Antibody edits against translation initiation factor IF-5A

The site on translation initiation factor IF-5A from a Thorarchaeota archaeon mixes exposed hydrophobic side chains with acidic groups and open backbone, spread over strands, loops and a short helical stretch. A binder has to cover the greasy parts while replacing the water that the polar groups give up. All structures and binding outcomes here were computed, and none was measured.

Target sequence: MMIDDEPCRVISMDKSKPGKHGAAKANIIAVGFFDNRKRNVIMPADRMVDVPVIDKRSATVIADTGENFSLMDSETFETYDIPKPIDQEILSQIELNCSVEVWDVMGRKVITRVKTA

Starting antibody Fv: VH: EVQLQESGPSLVKPSQTLSLTCSVTGDSITNVFWSWIRKFPGNKLEYMGYISIRGRASYHPSLKSRISITRDTSKNQYYLQLNSVTTEDTATYYCARGSLDYWGQGTSVTVSS VL: DIVLTQSPATLSVTPGDSVSLSCRASQSIGSLLHWYQQKSHESPRLLIKYASTLQSGIPSRFSGSGSGTDFTLSINSVETEDFGMYFCQQAFTALYTFGGGTKLEIK

The predicted pose of the binder on its target:
Amino acid sequence: MMIDDEPCRVISMDKSKPGKHGAAKANIIAVGFFDNRKRNVIMPADRMVDVPVIDKRSATVIADTGENFSLMDSETFETYDIPKPIDQEILSQIELNCSVEVWDVMGRKVITRVKTA
Amino acid sequence: EVQLQESGPSLVKPSQTLSLTCSVTGDSITNVFWSWIRKFPGNKLEYMGYISIRGRASYHPSLKSRISITRDTSKNQYYLQLNSVTTEDTATYYCARGSLDYWGQGTSVTVSS
Amino acid sequence: DIVLTQSPATLSVTPGDSVSLSCRASQSIGSLLHWYQQKSHESPRLLIKYASTLQSGIPSRFSGSGSGTDFTLSINSVETEDFGMYFCQQAFTALYTFGGGTKLEIK
Repeated sequence: MMIDDEPCRVISMDKSKPGKHGAAKANIIAVGFFDNRKRNVIMPADRMVDVPVIDKRSATVIADTGENFSLMDSETFETYDIPKPIDQEILSQIELNCSVEVWDVMGRKVITRVKTA
Repeated sequence: EVQLQESGPSLVKPSQTLSLTCSVTGDSITNVFWSWIRKFPGNKLEYMGYISIRGRASYHPSLKSRISITRDTSKNQYYLQLNSVTTEDTATYYCARGSLDYWGQGTSVTVSS
Repeated sequence: DIVLTQSPATLSVTPGDSVSLSCRASQSIGSLLHWYQQKSHESPRLLIKYASTLQSGIPSRFSGSGSGTDFTLSINSVETEDFGMYFCQQAFTALYTFGGGTKLEIK
């Protein structure tokens, strides 16, 4: 879902209805795909929200450039740099020549997992 | 600014073990891959291997039986050990950051009786 | 192993000349080729990454071109500081390999 123009993944949602005629509220906790920051948003439970377009790609890690990894897309063979994942569990699994899943979220890219060999 | 400095012996006898240290300053060695490269007489460069973020090393197949790359993150150093050296291991040895964008000054090692 | 063949082995020029150095790969590597300069008593320096991208801090007289198996490093108007060894490196797969080098020397 989009929160303040930032694509986020919902990690919890609690609905409450404080009375027979009160509007249901949703208490949503979400984490940004790119900044990994938690957001707590309260909104009407029936509100329509924007959903970001996600394109899931496969790529090979070909270099470590210090702040970034250089990847080669498995279908197009396009080479691009991507920031190293903030998640240390993902980061620690990366090796040269390994395959990774990359989510392209509205033109911004993030490594989401290391694929098993 | 990231700086790398190799250290170790300049002369090693055949059959002995070559041990080199790369000291890194200006950045932490965590969360980056680190490499060893050597240049033979005659200007041939060989990529020897690297140590990954989790501390796993990967090696050139021709060296795999006698090479070891390790690190000590508390000292901000990583190491090369090459066992059972011969005169063919005479080279200048370089440490380098992941994508080979930063190199050490190199250390000349001669293997001779 | 991916073999990189550099030619010529030695190139003798006068400062101000423009030159081209060749690197040929034994298989297609796309644009995944880097160029390094190494002067006497110095470590290698990255000049060009991914066949044609100039590394930050490198003079614009350096340029790279090519893809697949044939790659060229060009130096427009060679300066006295440019003399030394030039190596290509494949970045297509670890563990990386290097060409045999081209020596650029003063005529």

Numbering is sequential along each chain. Binder residues carry VH or VL, and residues without a chain label belong to the target. Each mutant was made from the running best, initially the starting Fv, and compared with it.

VH p.Arg56Val replaced a CDR-H2 arginine that only grazed the target's Glu95. Applied to this binder, the edit was predicted to be highly detrimental to binding. The mutant could not be placed reliably on the target. So slight a contact does not explain the loss, although a positive charge near the glutamate may have helped.

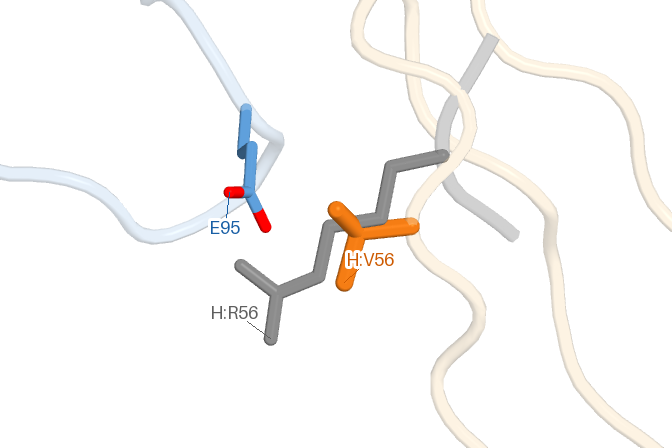
VH p.Arg56Val beside Glu95, with the old side chain in gray, the new one in orange and target residues in blue. Here and below, any dashes link polar atoms that lie close in one sampled model; the description keeps to bonds found in a majority of the models.

VH p.Tyr50Phe altered a CDR-H2 tyrosine that hydrogen-bonded to Glu95 and the Leu96 backbone while resting against Leu96. Checked in silico, it looked like a major downgrade. No dependable binding mode emerged. Phenylalanine keeps the ring and lacks the hydroxyl, which suggests that those polar bonds mattered in the starting Fv.

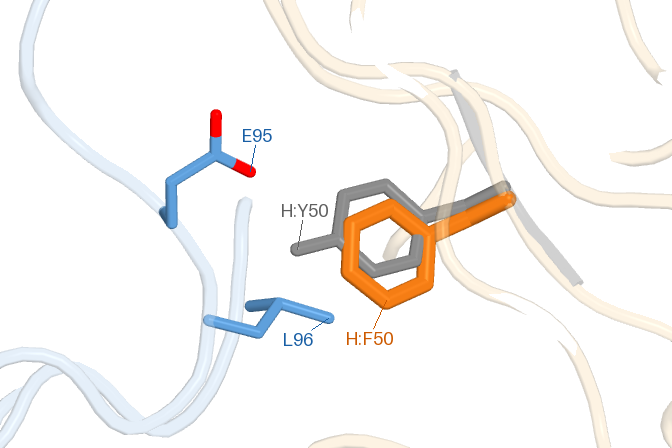
VH p.Tyr50Phe near Glu95 and Leu96, overlaid on the earlier design's pose.

VH p.Asn31His/p.Phe33Leu changed CDR-H1. VH Asn31 had touched Leu91 and bonded through its backbone to Lys84. VH Phe33 had made a backbone hydrogen bond to Asp64 and nestled among Asp64, Phe69, Ile94, Glu95 and Leu96. Predicted binding deteriorated sharply, and the model was unsure where the mutant sat. Leucine may have underfilled the ring's niche, but either edit could have been responsible.

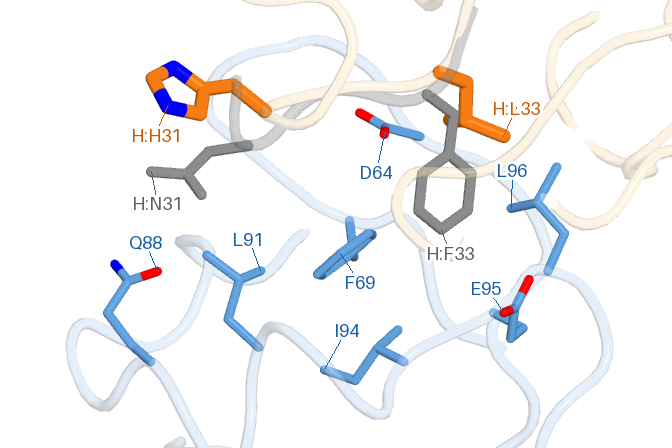
VH p.Asn31His/p.Phe33Leu with Asp64, Phe69, Leu91, Ile94 and Leu96.

VH p.Tyr50Asp put a carboxylate in place of the tyrosine that bridged Glu95 and Leu96. Assessed against the target, the mutant showed a large loss in predicted affinity. Its placement was uncertain. Aspartate offers little surface to cover Leu96 and would probably repel Glu95.

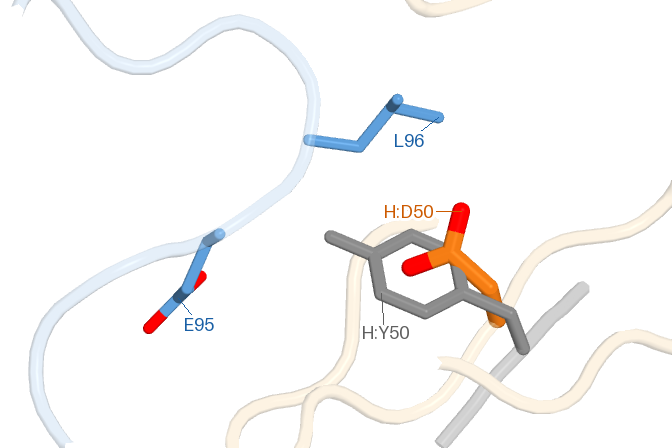
VH p.Tyr50Asp beside Glu95 and Leu96.

VH p.Asn31Pro/p.Ser52Ile replaced the asparagine next to Lys84 and Leu91, along with a CDR-H2 serine that hydrogen-bonded to Glu95. The binder was expected to hold the target far more loosely than the running best did, and no trustworthy complex was found. Proline constrains the backbone and isoleucine has no hydroxyl to offer Glu95, so both are plausible causes.

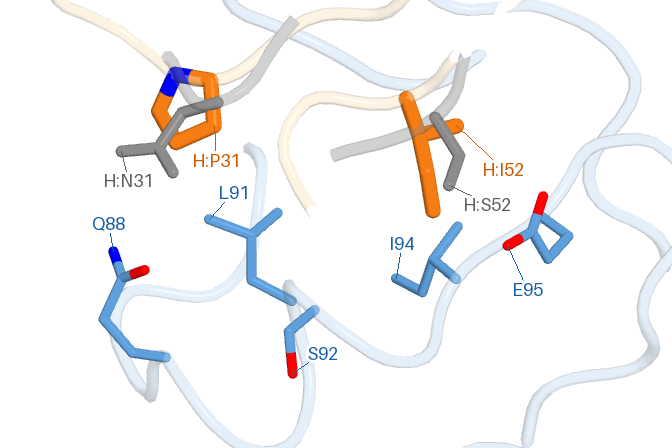
VH p.Asn31Pro/p.Ser52Ile near Gln88, Leu91 and Glu95, overlaid on the earlier design's pose.

VH p.Phe33Tyr/VL p.Tyr50Asn added a hydroxyl to the ring lying among Phe69, Ile94 and Leu96, and shortened a CDR-L2 residue that hydrogen-bonded to Ser70. The pair was predicted to be very harmful to binding. The mutant's position remained unresolved. The new hydroxyl may have fitted poorly in that hydrophobic niche, or asparagine may have fallen short of Ser70.

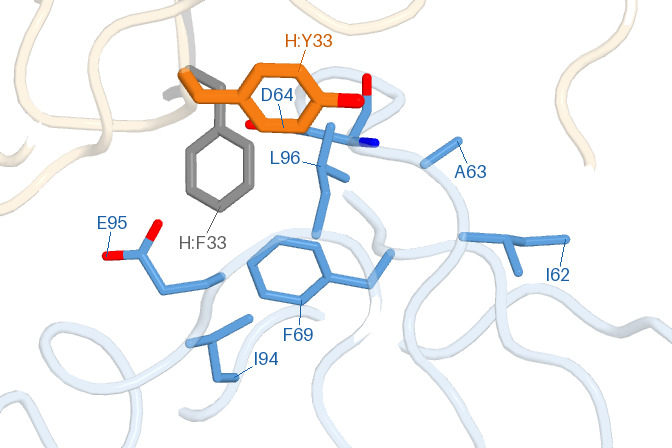
VH p.Phe33Tyr among Asp64, Phe69, Ile94 and Leu96, overlaid on the earlier design's pose.

VH p.Phe33Leu/p.Arg56Gln removed that same ring and the arginine at the fringe of Glu95. In silico, this looked like a severe downgrade, again without a credible docked structure. Every mutant that replaced VH Phe33 had fared badly, which hints at a snug fit, though each carried another edit as well.

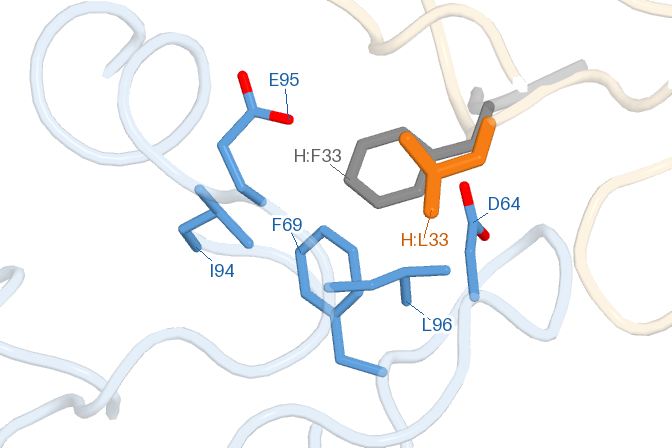
VH p.Phe33Leu with Phe69, Ile94 and Leu96, overlaid on the earlier design's pose.

VH p.Ser58His enlarged a CDR-H2 serine that scarcely reached Glu95. Modelled binding improved, and the mutant became the running best. The histidine lay against Glu95 and hydrogen-bonded to it, while VH Tyr50 gave up its own bond to that residue. The longer side chain probably helped by offering the glutamate both a donor and a ring to rest on.

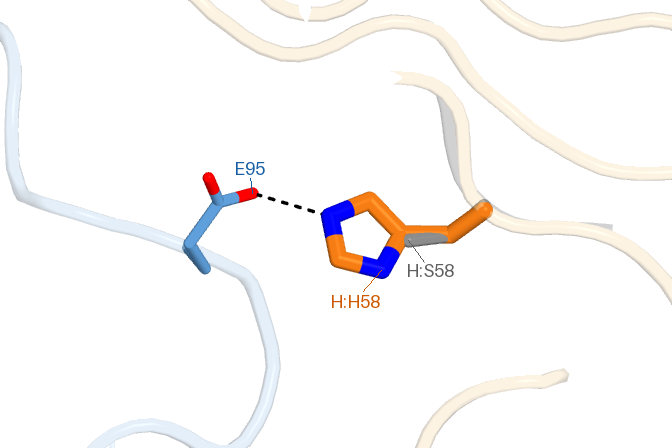
VH p.Ser58His beside Glu95.

VH p.Tyr50His/VL p.Tyr50Arg exchanged a tyrosine in each chain. The VH residue had covered Leu96 and bonded to its backbone, and the VL residue had bonded to Ser70. Computed affinity fell steeply, and no convincing arrangement of the complex was obtained. More polar replacements may have suited these partly hydrophobic surfaces poorly, but their effects were not separated.

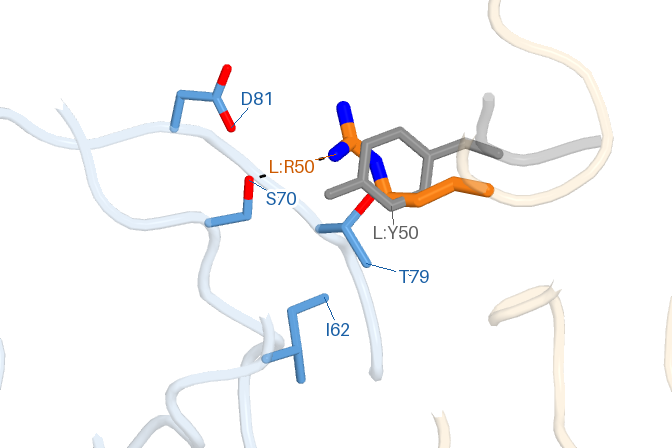
VL p.Tyr50Arg with Ile62, Ser70, Thr79 and Asp81.

VL p.Thr93Asn/p.Ala94Tyr changed CDR-L3, where the threonine hydrogen-bonded to Asn97 and the alanine touched Leu96 and bonded to Asn97 through its backbone. The mutant was predicted to grip about as tightly as the running best, and was not kept. VL Tyr94 retained the backbone bond and leaned on both Leu96 and Asn97, whereas VL Asn93 only brushed Asn97. Added packing may have offset the lost bond, amid several contact shifts elsewhere.

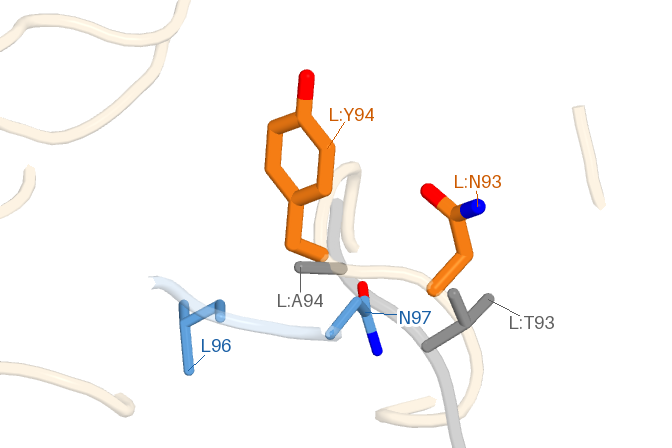
VL p.Thr93Asn/p.Ala94Tyr beside Leu96 and Asn97.

VL p.Gly30Leu/p.Ser31Gln lengthened CDR-L1 residues that had no lasting contact with the target. The pair was predicted to benefit binding and was carried forward. VL Leu30 settled against Met72 and Phe77, and VL Gln31 hydrogen-bonded to the Phe77 backbone. Nearby, VL Leu32 traded Thr79 for Met72, which VL Phe92 no longer touched. Extending the interface over this hydrophobic strand surface probably helped, though neither edit was tried alone.

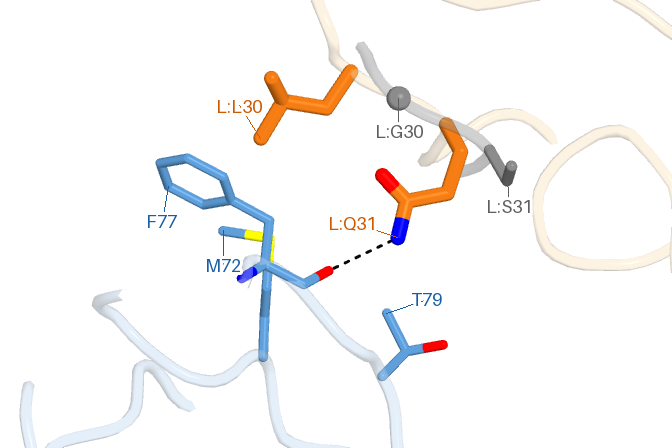
VL p.Gly30Leu/p.Ser31Gln with Met72, Phe77 and Thr79.

VH p.Tyr50Ile/p.Asp101Thr replaced the tyrosine on Leu96 and its backbone, together with a CDR-H3 aspartate that hardly met Thr65. In silico it looked like a wash, so the running best stood. VH Ile50 made little contact with Leu96, but VH Thr101 lay against Thr65, VH Arg56 against Glu95, and VH Arg97 formed a salt bridge with Glu67. The tyrosine was therefore not indispensable here, perhaps because these contacts compensated and VH His58 already served Glu95.

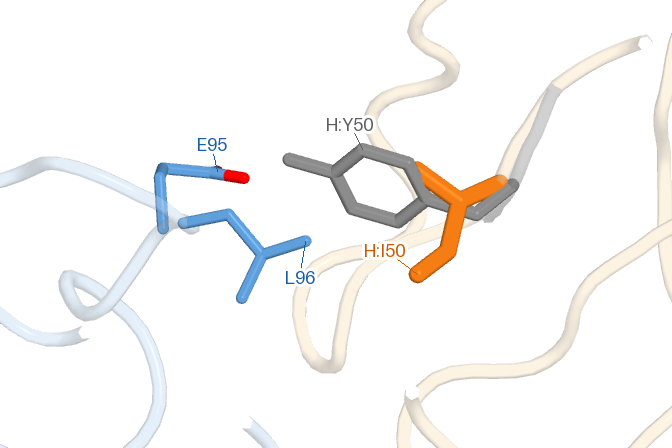
VH p.Tyr50Ile beside Glu95 and Leu96.

VH p.Ser52Arg/VL p.Tyr96Ser removed the serine's hydrogen bond to Glu95 and the CDR-L3 tyrosine's bond to the Ile62 backbone. Predicted binding worsened greatly, and the mutant had no well-defined position on the target. Despite its complementary charge, arginine may have been too bulky, or the loss of the tyrosine may have been enough.

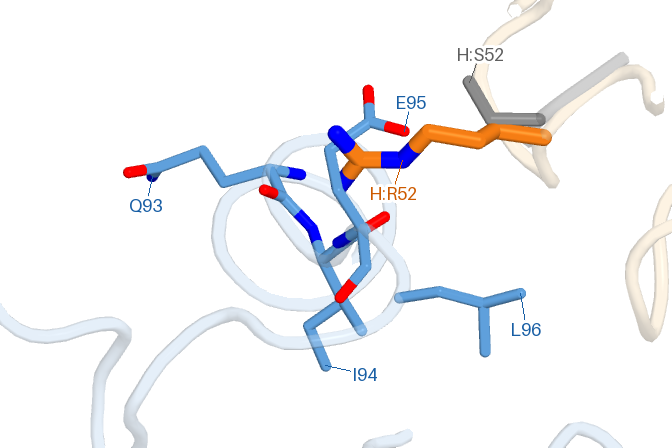
VH p.Ser52Arg near Gln93, Ile94, Glu95 and Leu96, overlaid on the earlier design's pose.

VH p.Arg54Gly/VL p.Ala91Gly stripped away a CDR-H2 arginine that lay on Ser92 and formed a salt bridge with Glu95, plus a CDR-L3 methyl group that skimmed Ile62. The mutant showed a gain in predicted affinity and became the running best. Both glycines made only marginal contact. VH Arg56, however, took over the salt bridge and bonded to the Ser92 backbone, and VH Tyr50 regained its bond to Glu95. Removing one arginine may have made room for the other, although the VL edit could also have contributed.

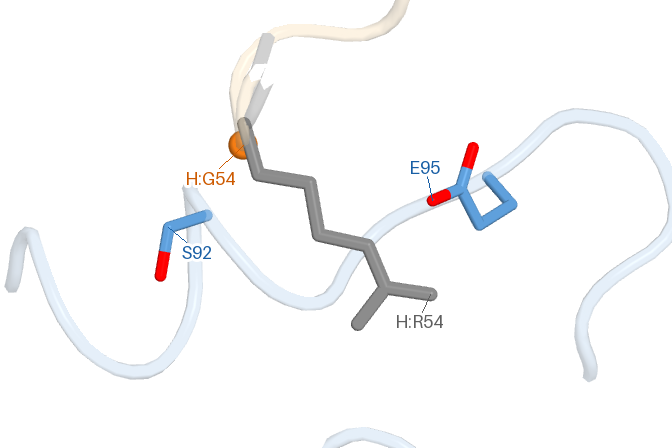
VH p.Arg54Gly beside Ser92 and Glu95.

VH p.Tyr50Lys introduced a positive charge where the tyrosine once more bonded to Glu95 and the Leu96 backbone and covered Leu96. The binder was expected to hold on much more loosely than the running best. Lysine still touched Leu96 but made neither hydrogen bond, and the bonds from VL Ala94 to Asn97 and from VL Tyr96 to Ile62 also disappeared. A flexible cation apparently could not stand in for the ring and its hydroxyl.

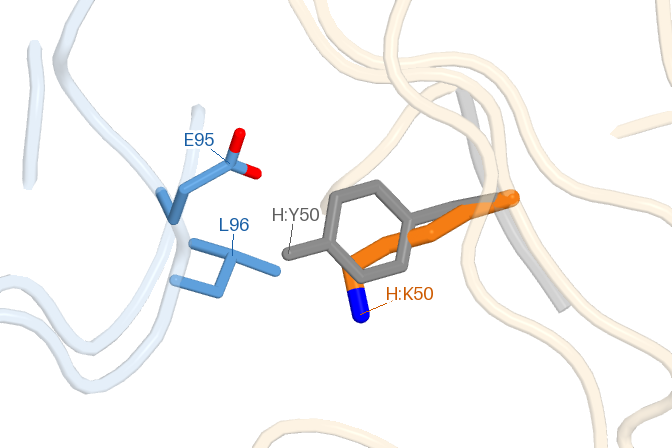
VH p.Tyr50Lys beside Glu95 and Leu96.

The best design overall combined VH p.Arg54Gly/p.Ser58His with VL p.Gly30Leu/p.Ser31Gln/p.Ala91Gly. Its predicted binding was far better than that of the starting Fv, and its interface was modelled with moderate confidence.

Final design: VH: EVQLQESGPSLVKPSQTLSLTCSVTGDSITNVFWSWIRKFPGNKLEYMGYISIGGRAHYHPSLKSRISITRDTSKNQYYLQLNSVTTEDTATYYCARGSLDYWGQGTSVTVSS VL: DIVLTQSPATLSVTPGDSVSLSCRASQSILQLLHWYQQKSHESPRLLIKYASTLQSGIPSRFSGSGSGTDFTLSINSVETEDFGMYFCQQGFTALYTFGGGTKLEIK

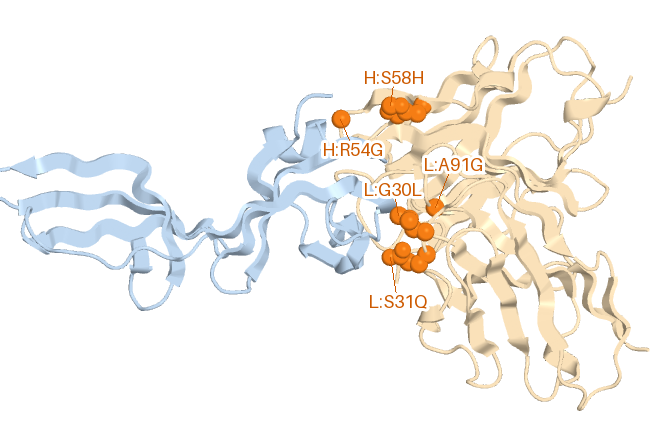
The whole final complex, with the target in pale blue, the binder in pale orange and side chains that differ from the start as orange spheres.

The predictions favored surrounding the target's Glu95 with hydrogen-bond donors, namely VH Tyr50, VH Ser52 and VH His58, with a salt bridge from VH Arg56. They favored keeping VH Phe33 in the niche formed by Phe69, Ile94 and Leu96, and reaching Met72 and Phe77 with a hydrophobic side chain at VL 30 alongside a long polar one at VL 31. The best design also retained bonds from VH Ser99 to the Asp64 backbone, VL Tyr96 to the Ile62 backbone, VL Tyr50 to Ser70 and the CDR-L3 backbone to Asn97.

The predictions disfavored valine at VH 56 and phenylalanine or a charged residue at VH 50, where isoleucine was tolerated in one paired mutant. Bulk at VH 52 and replacements of VH Asn31, VH Phe33, VL Tyr50 or VL Tyr96 also fared badly, though only paired edits support those cautions. Extra positive charge near Glu95 was not favored for its own sake, and where each donor sat appeared to matter more.